Client: The target is the H15 domain of early embryonic histone H1 from Strongylocentrotus purpuratus: AHPPAAEMVATAITELKDRNGSSLQAIKKYIATNFDVQMDRQLLFIKRALKSGVEKGKLVQTKGKGASGSFKVNV

The starting design is a 71-residue minibinder: SRLEEFLRFLEEEDPEMAALAAYARRTRLRSGRGASALARDPGFREEFLRSAREDGVEEAMGVLDEMDRLQ

Structure prediction before any mutation:
């Protein structure tokens, strides 16, 4: 079992502690390593959670476009 | 038929899931990729339902919309 995608994304960004934000690939790798997920199934949910988090103001996209950029948690 | 029975069950159990059931029926008529995944992949179905409950029906529907846009 694993938490919802939004929670896993927030945890990954917080734990990675990248000064310039965490990339999708870094977030994906962290989640695949630290949670019991099937990444082939989970990737679309992760991408959706990143997009929704930025739209709702919970995340800030610091670089790039769409889900392929870098992301921070908005404090 | 199995998908239809499952969708009917969802409509009766939870109003939030009724929107999900309506969406799944609609996509079956168009591309079917989202509806096919829900019917044929129990792991995807579990992830989708978890997302609907935890992230909200609109969030889960966004995933199906993205699948229907892929080739």
């Amino acid at each position: 079992a694993h938490p919802p995608a939004a929670e896993m994304v927030a945890t990954a960004i917080t734990e990675l502690k990248d000064r310039n934000g965490s990339s999708l690939q870094a977030i994906k790798k962290y989640i695949a390593t630290n949670f019991d997920v099937q990444m082939d199934r989970q990737l679309l949910f992760i991408k959706r959670a990143l997009k929704s988090g930025v739209e709702k103001g919970k995340l800030v996209q610091t670089k790039g476009k769409g889900a392929s950029g870098s992301f921070k948690v908005n404090v | 038929s199995r998908l239809e029975e499952f969708l009917r069950f969802l409509e009766e159990e939870d109003p939030e899931m009724a929107a999900l059931a309506a969406y799944a029926r609609r996509t079956r008529l168009r591309s079917g990729r989202g509806a096919s995944a829900l019917a044929r992949d129990p792991g995807f179905r579990e992830e989708f339902l978890r997302s609907a409950r935890e992230d909200g029906v609109e969030e889960a529907m966004g995933v199906l919309d993205e699948m229907d846009r892929l080739q």

Where do they meet?

Consultant: Mainly along a target helix that displays hydrophobic Leu44 and Phe45 between positively charged Arg41 and Arg48. Binder Phe44, Glu47, Ser51 and Val63 gather around Phe45, while binder Asp41 and Glu59 form salt bridges with Arg41 and Arg48, respectively. The binder also reaches His2 and Pro4 in the target's N-terminal loop. All structures and binding outcomes here come from computation, not experiment.

Client: What does Glu59Met do to the starting design?

Consultant: Predicted binding is reduced. Binder Glu59 lies against target Arg48, pairs with its charge and hydrogen-bonds to target Ser52. Methionine has no carboxylate, which may explain the loss, but the variant's pose is too uncertain to assign new contacts. The starting design remains the incumbent, our best so far.

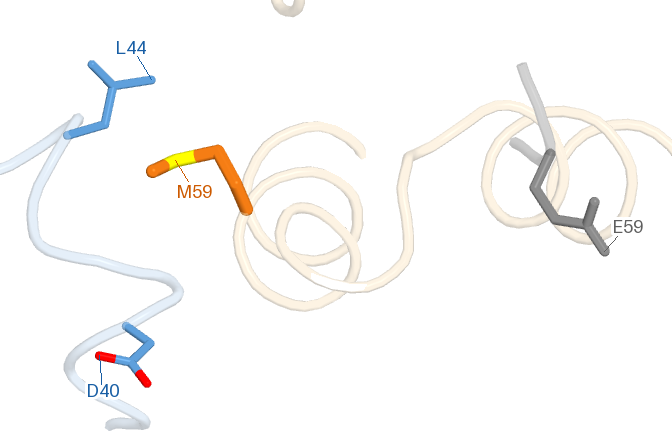
Glu59Met near target Asp40 and Leu44, with the old binder laid onto the new pose, the old side chain gray, the new one orange and target residues blue. Only one of the repeated predictions is pictured each time, with dashes for its possible hydrogen bonds; the text counts only contacts that most of the models share.

Client: How about Glu47Ala with Val63Ile?

Consultant: The pair underperforms in silico. Binder Glu47 hydrogen-bonds to target His2 and rests on Phe45, while binder Val63 nestles against target Leu44, Phe45 and Arg48. Alanine removes reach and polarity, and isoleucine adds bulk. With no reliable pose, either could be responsible.

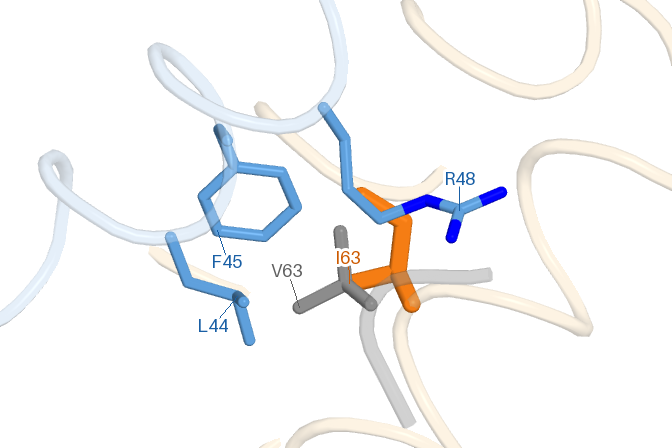
Val63Ile with target Leu44, Phe45 and Arg48.

Client: And Asp55Gln with Glu59Met?

Consultant: That variant is predicted to destabilize the complex. Binder Asp55 only grazes target Pro4, whereas Glu59 supplies the salt bridge to target Arg48. Giving up that bridge is again a plausible cost, though the new placement is uncertain and the glutamine's role unknown.

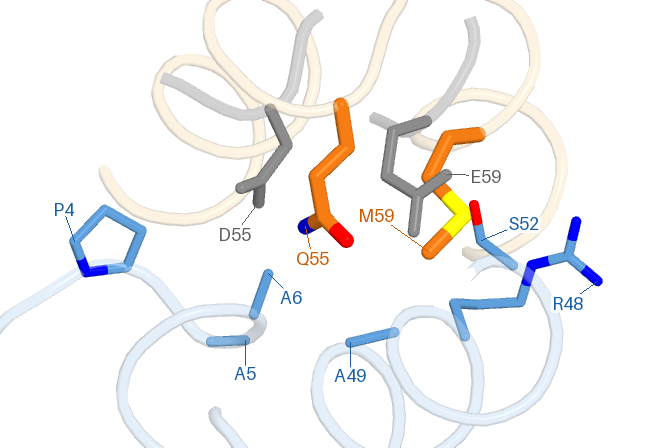
Glu59Met and Asp55Gln with target Pro4, Ala5, Ala6, Arg48, Ala49 and Ser52.

Client: What happens with Gly43Tyr?

Consultant: Predicted binding is essentially unchanged, so the starting design stays. Binder Gly43 makes only glancing contact with target Arg41. An aromatic ring could in principle stack against arginine, but there is no dependable pose to show that it does.

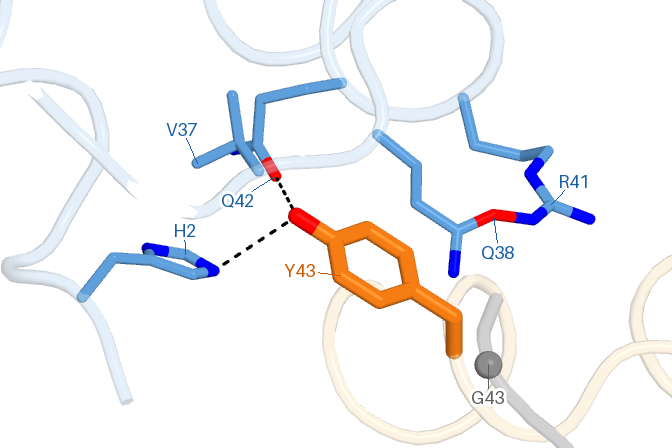
Gly43Tyr with target His2, Val37, Gln38, Arg41 and Gln42.

Client: What about Ser51Met with Glu59Met?

Consultant: Predicted binding is slightly improved, making this the incumbent. Binder Met51 keeps serine's contact with target Phae45 but offers more hydrophobic surface. Met59 gives up the salt bridge, lies along target Arg48, Ala49 and Ser52, and hydrogen-bonds to Arg48 through its own backbone. Binder Phe48 also joins in on Phe45, and binder Arg50 meets target Pro4. Since Glu59Met alone loses ground, Ser51Met appears to make the difference, perhaps by settling the binder around Phae45.

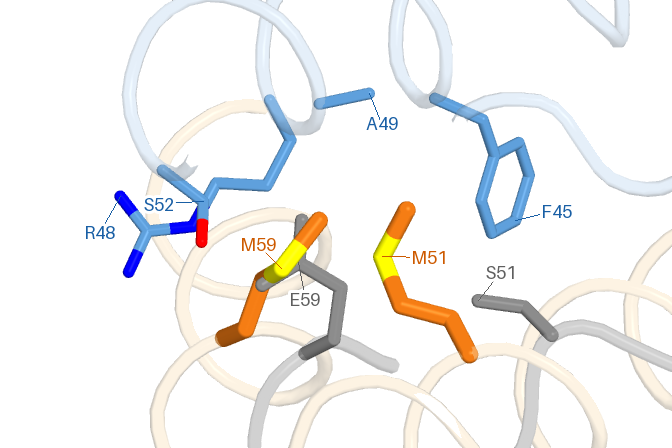
Glu59Met and Ser51Met with target Phe45, Arg48, Ala49 and Ser52.

Client: From there, how do Asp55Glu and Asp68Asn fare?

Consultant: They outperform the incumbent in silico by a wide margin, and both carry forward. Binder Asp55 only brushes target Ala6 and Lys56. Glu55, one methylene longer, rests against target Pro4 and hydrogen-bonds to the backbone of Ala5 and Ala6. Backbone amides near the start of a helix are natural partners for a carboxylate.

Binder Phe44 also gains target Leu44, binder Glu47 gains target Arg41, and binder Arg50 moves from target Pro4 to His2. Position 68 has no persistent contact before or after, so Glu55 is the likelier contributor, but no variant separates the edits.

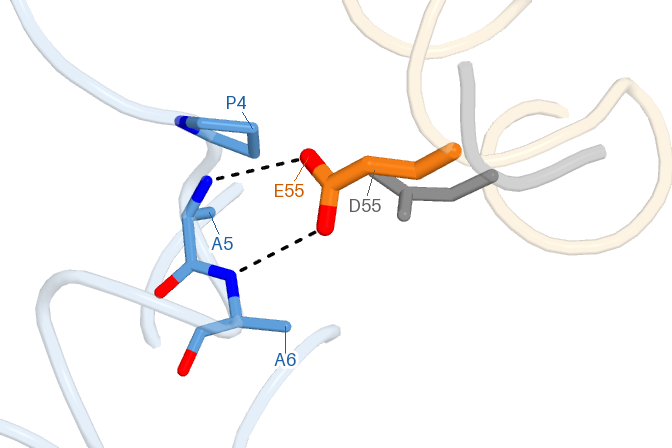
Asp55Glu with target Pro4, Ala5 and Ala6, the old binder superimposed on the new pose.

Client: What does Ala19Arg do?

Consultant: It is predicted to stabilize the complex slightly and joins the incumbent. Position 19 sits in the binder's second helix, where neither residue consistently touches the target, so the contacts don't explain the gain.

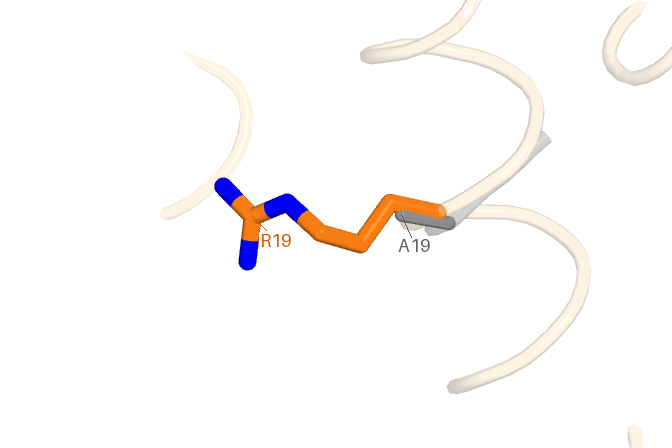
Ala19Arg, with no target residue near enough to draw.

Client: And Arg33Gly?

Consultant: Predicted binding is greatly reduced. Neither residue holds a target contact from this spot in the third helix, yet the interface rearranges. Binder Phe44 loses target Leu44, Arg50 its hydrogen bond to target His2, and Glu55 its packing against target Ala5, despite gains such as a bond from Glu47 to target Gln42. Glycine may loosen the helix and disturb the interface indirectly.

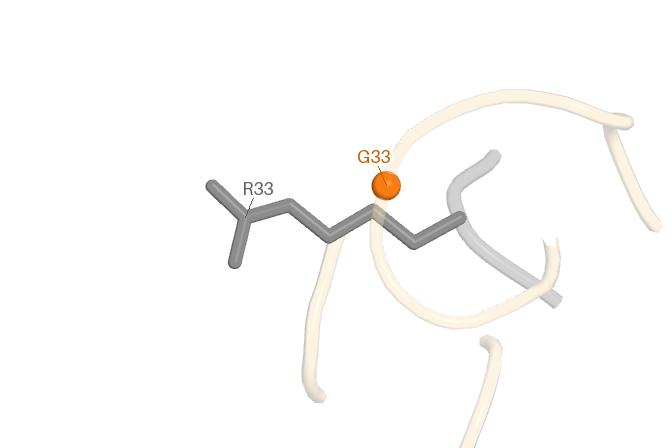
Arg33Gly, with no target residue within drawing range.

Client: How does Gly43Asp with Met51Leu compare?

Consultant: It underperforms badly in silico, and the pose shifts. Where binder Gly43 skims target Arg41, Asp43 hydrogen-bonds to target His2. Binder Glu47 loses its own bond to His2, turning to target Gln42 and the Ala5 backbone, while binder Phe44 leaves target Arg41 and Leu44. Leu51 still touches target Phae45. Competition for His2 or leucine's branched shape could each be the cause.

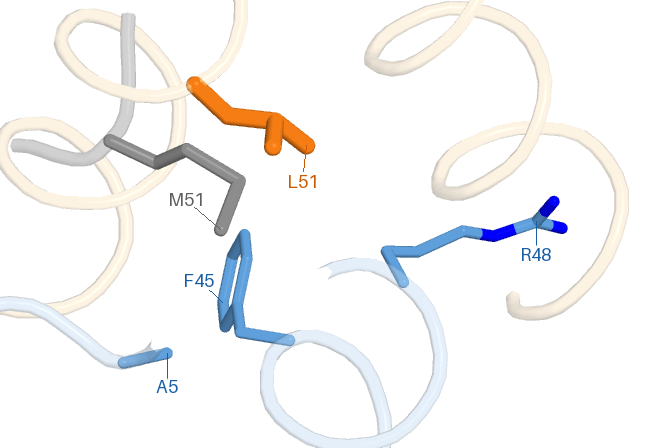
Met51Leu with target Ala5, Phe45 and Arg48.

Client: What about Gly34Pro?

Consultant: Predicted binding is about unchanged, and the edit isn't kept. Neither residue engages the target steadily from the third helix. Binder Glu66 gains contact with target Leu44, perhaps offsetting the loss of Arg50's bond to target His2 and Glu55's packing against target Ala5.

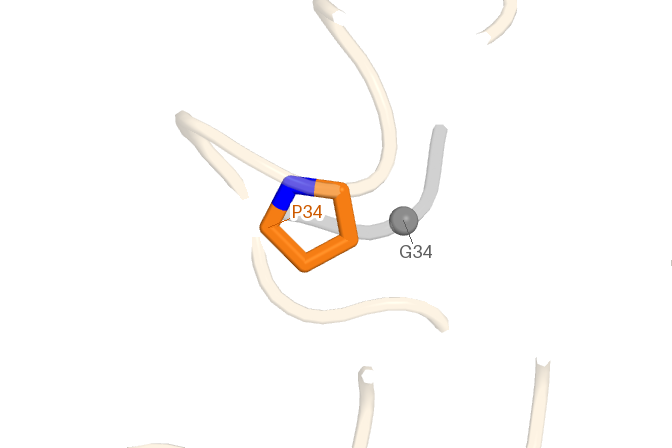
Gly34Pro, with no target residue close enough to show.

Client: And Gly62Leu?

Consultant: It is predicted to destabilize the complex severely. Binder Gly62, in the fifth helix, lies just within reach of target Arg48. Leucine may crowd a spot where the helices need to approach closely, although the variant has no trustworthy pose to confirm that.

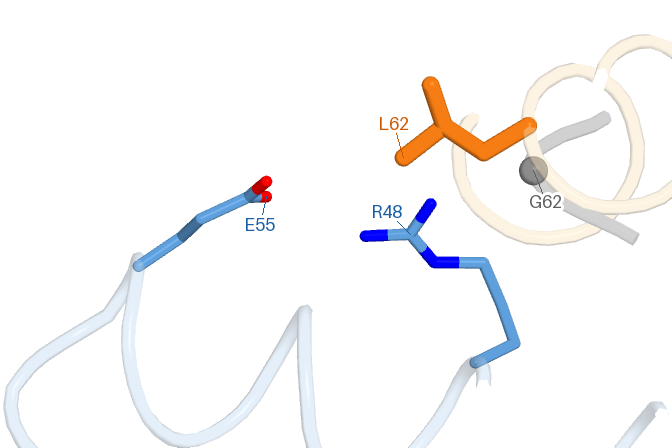
Gly62Leu with the target's Arg48 and Glu55.

Client: What does Met51Ala do?

Consultant: Predicted binding is reduced. Alanine still touches target Phae45, and binder Met59 now reaches that ring too. However, the backbones of binder Glu58 and Met59 lose their hydrogen bonds to target Arg48, and Glu47 slips off target Arg41. Methionine's length probably helps seat the neighboring residues, so merely touching Phae45 seems insufficient.

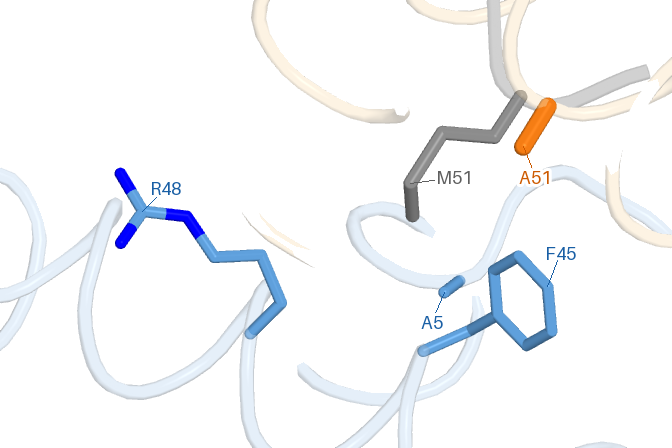
Met51Ala with target Ala5, Phe45 and Arg48.

Client: How about Arg28Tyr with Glu47Ala?

Consultant: Predicted binding is sharply reduced. Binder Arg28 is a loop residue without a lasting target contact, whereas Glu47 hydrogen-bonds to target His2 and lies against His2, Arg41 and Phae45. Alanine is unlikely to span that surface, making it the stronger suspect, but the edits come together and the new pose is unresolved.

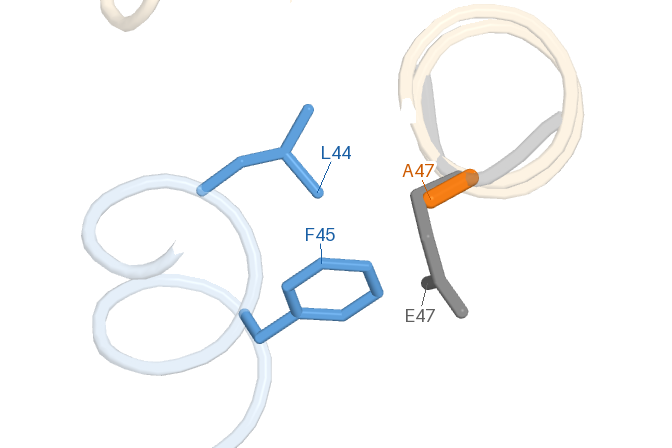
Glu47Ala with target Leu44 and Phe45, the old binder overlaid on the new pose.

Client: What happens with Glu66Gln?

Consultant: Predicted binding is improved, and this becomes the incumbent. Binder Glu66, in the fifth helix, hardly reaches target Leu44 and Lys51. Gln66 settles against target Leu44 and Arg48 and hydrogen-bonds to their backbone. The side chains are similar in size, but an amide can donate hydrogen bonds to backbone carbonyls, which a carboxylate cannot. That may be why a neutral residue suits this spot despite the positive charges nearby.

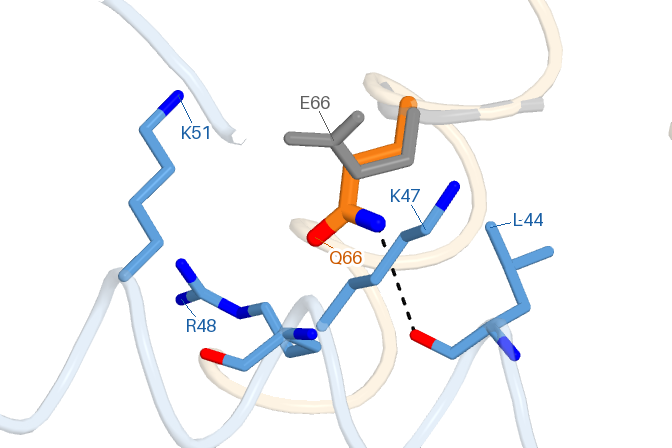
Glu66Gln with target Leu44, Lys47, Arg48 and Lys51.

Client: And Glu47Ser with Met59Ser?

Consultant: This variant underperforms heavily in silico. Binder Ser47 keeps target Phae45 and bonds to Gln42, but lacks glutamate's contacts with His2 and Arg41. Binder Ser59 hydrogen-bonds to target Ser52, giving up methionine's packing along Arg48, Ala49 and Ser52. Binder Phe44 also loses target Leu44, and Arg50 its bond to target His2. Both serines may be too short to cover their sites.

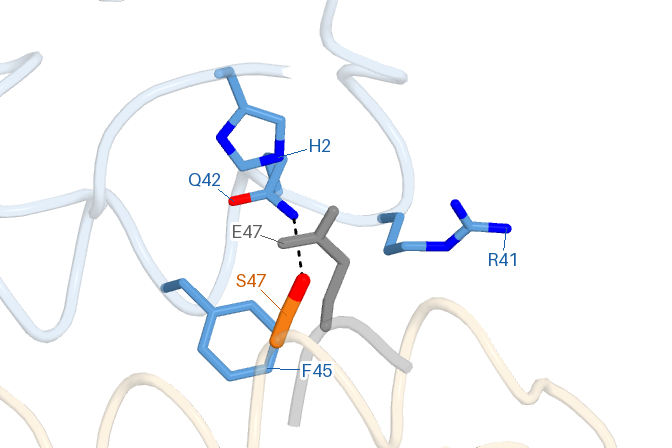
Glu47Ser in the paired variant, with target His2, Arg41, Gln42 and Phae45.

Client: What about Glu47Ser alone?

Consultant: It is predicted to destabilize the complex strongly, so this edit is damaging even with Met59 intact. Serine again trades target His2 and Arg41 for Gln42 while retaining Phae45. Binder Met51 also loses its packing against target Arg48, and Glu55 against target Ala5. Glutamate's combination of reach and charge probably matters, which fits both alanine-containing variants at this position too.

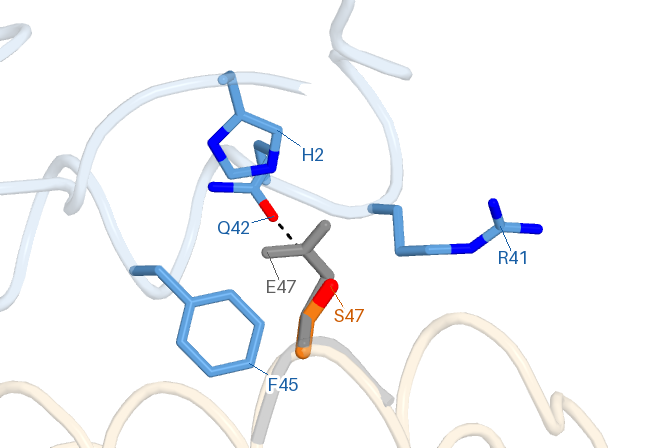
Glu47Ser alone, with target His2, Arg41, Gln42 and Phae45.

Client: Which design is best overall?

Consultant: The one carrying Ala19Arg, Ser51Met, Asp55Glu, Glu59Met, Glu66Gln and Asp68Asn. It far outperforms the starting design in silico, and its interface is predicted with confidence.

Its sequence is: SRLEEFLRFLEEEDPEMARLAAYARRTRLRSGRGASALARDPGFREEFLRMAREEGVEMAMGVLDQMNRLQ

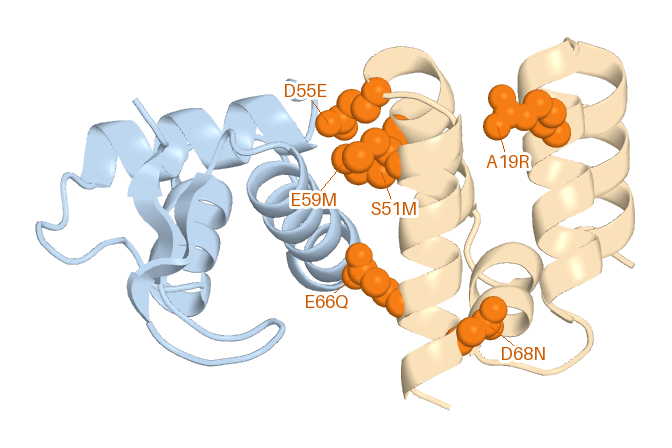
The whole final complex, with the target pale blue, the binder pale orange and side chains that differ from the start as orange spheres.

Client: So what does this target want from a binder?

Consultant: The predictions favor hydrophobic cover over target Phe45 and its neighbors, supplied by binder Phe44, Phe48, Met51 and Val63, with a long, flexible side chain at 51. Alongside Met51, Met59 extends that cover across target Arg48, Ala49 and Ser52.

Around this patch, they favor polar groups that reach specific partners. Binder Asp41 pairs with target Arg41, binder Glu47 and Arg50 hold target His2, and Glu55 meets the target backbone at Ala5 and Ala6. A neutral amide at binder 66 suits the target backbone at Leu44 and Arg48.

They disfavor shortening binder 47 or 51, putting leucine's bulk at 62, and swapping Glu59 for methionine without Met51. They also disfavor glycine at binder 33, a reminder that a helix outside the interface can still matter to predicted binding.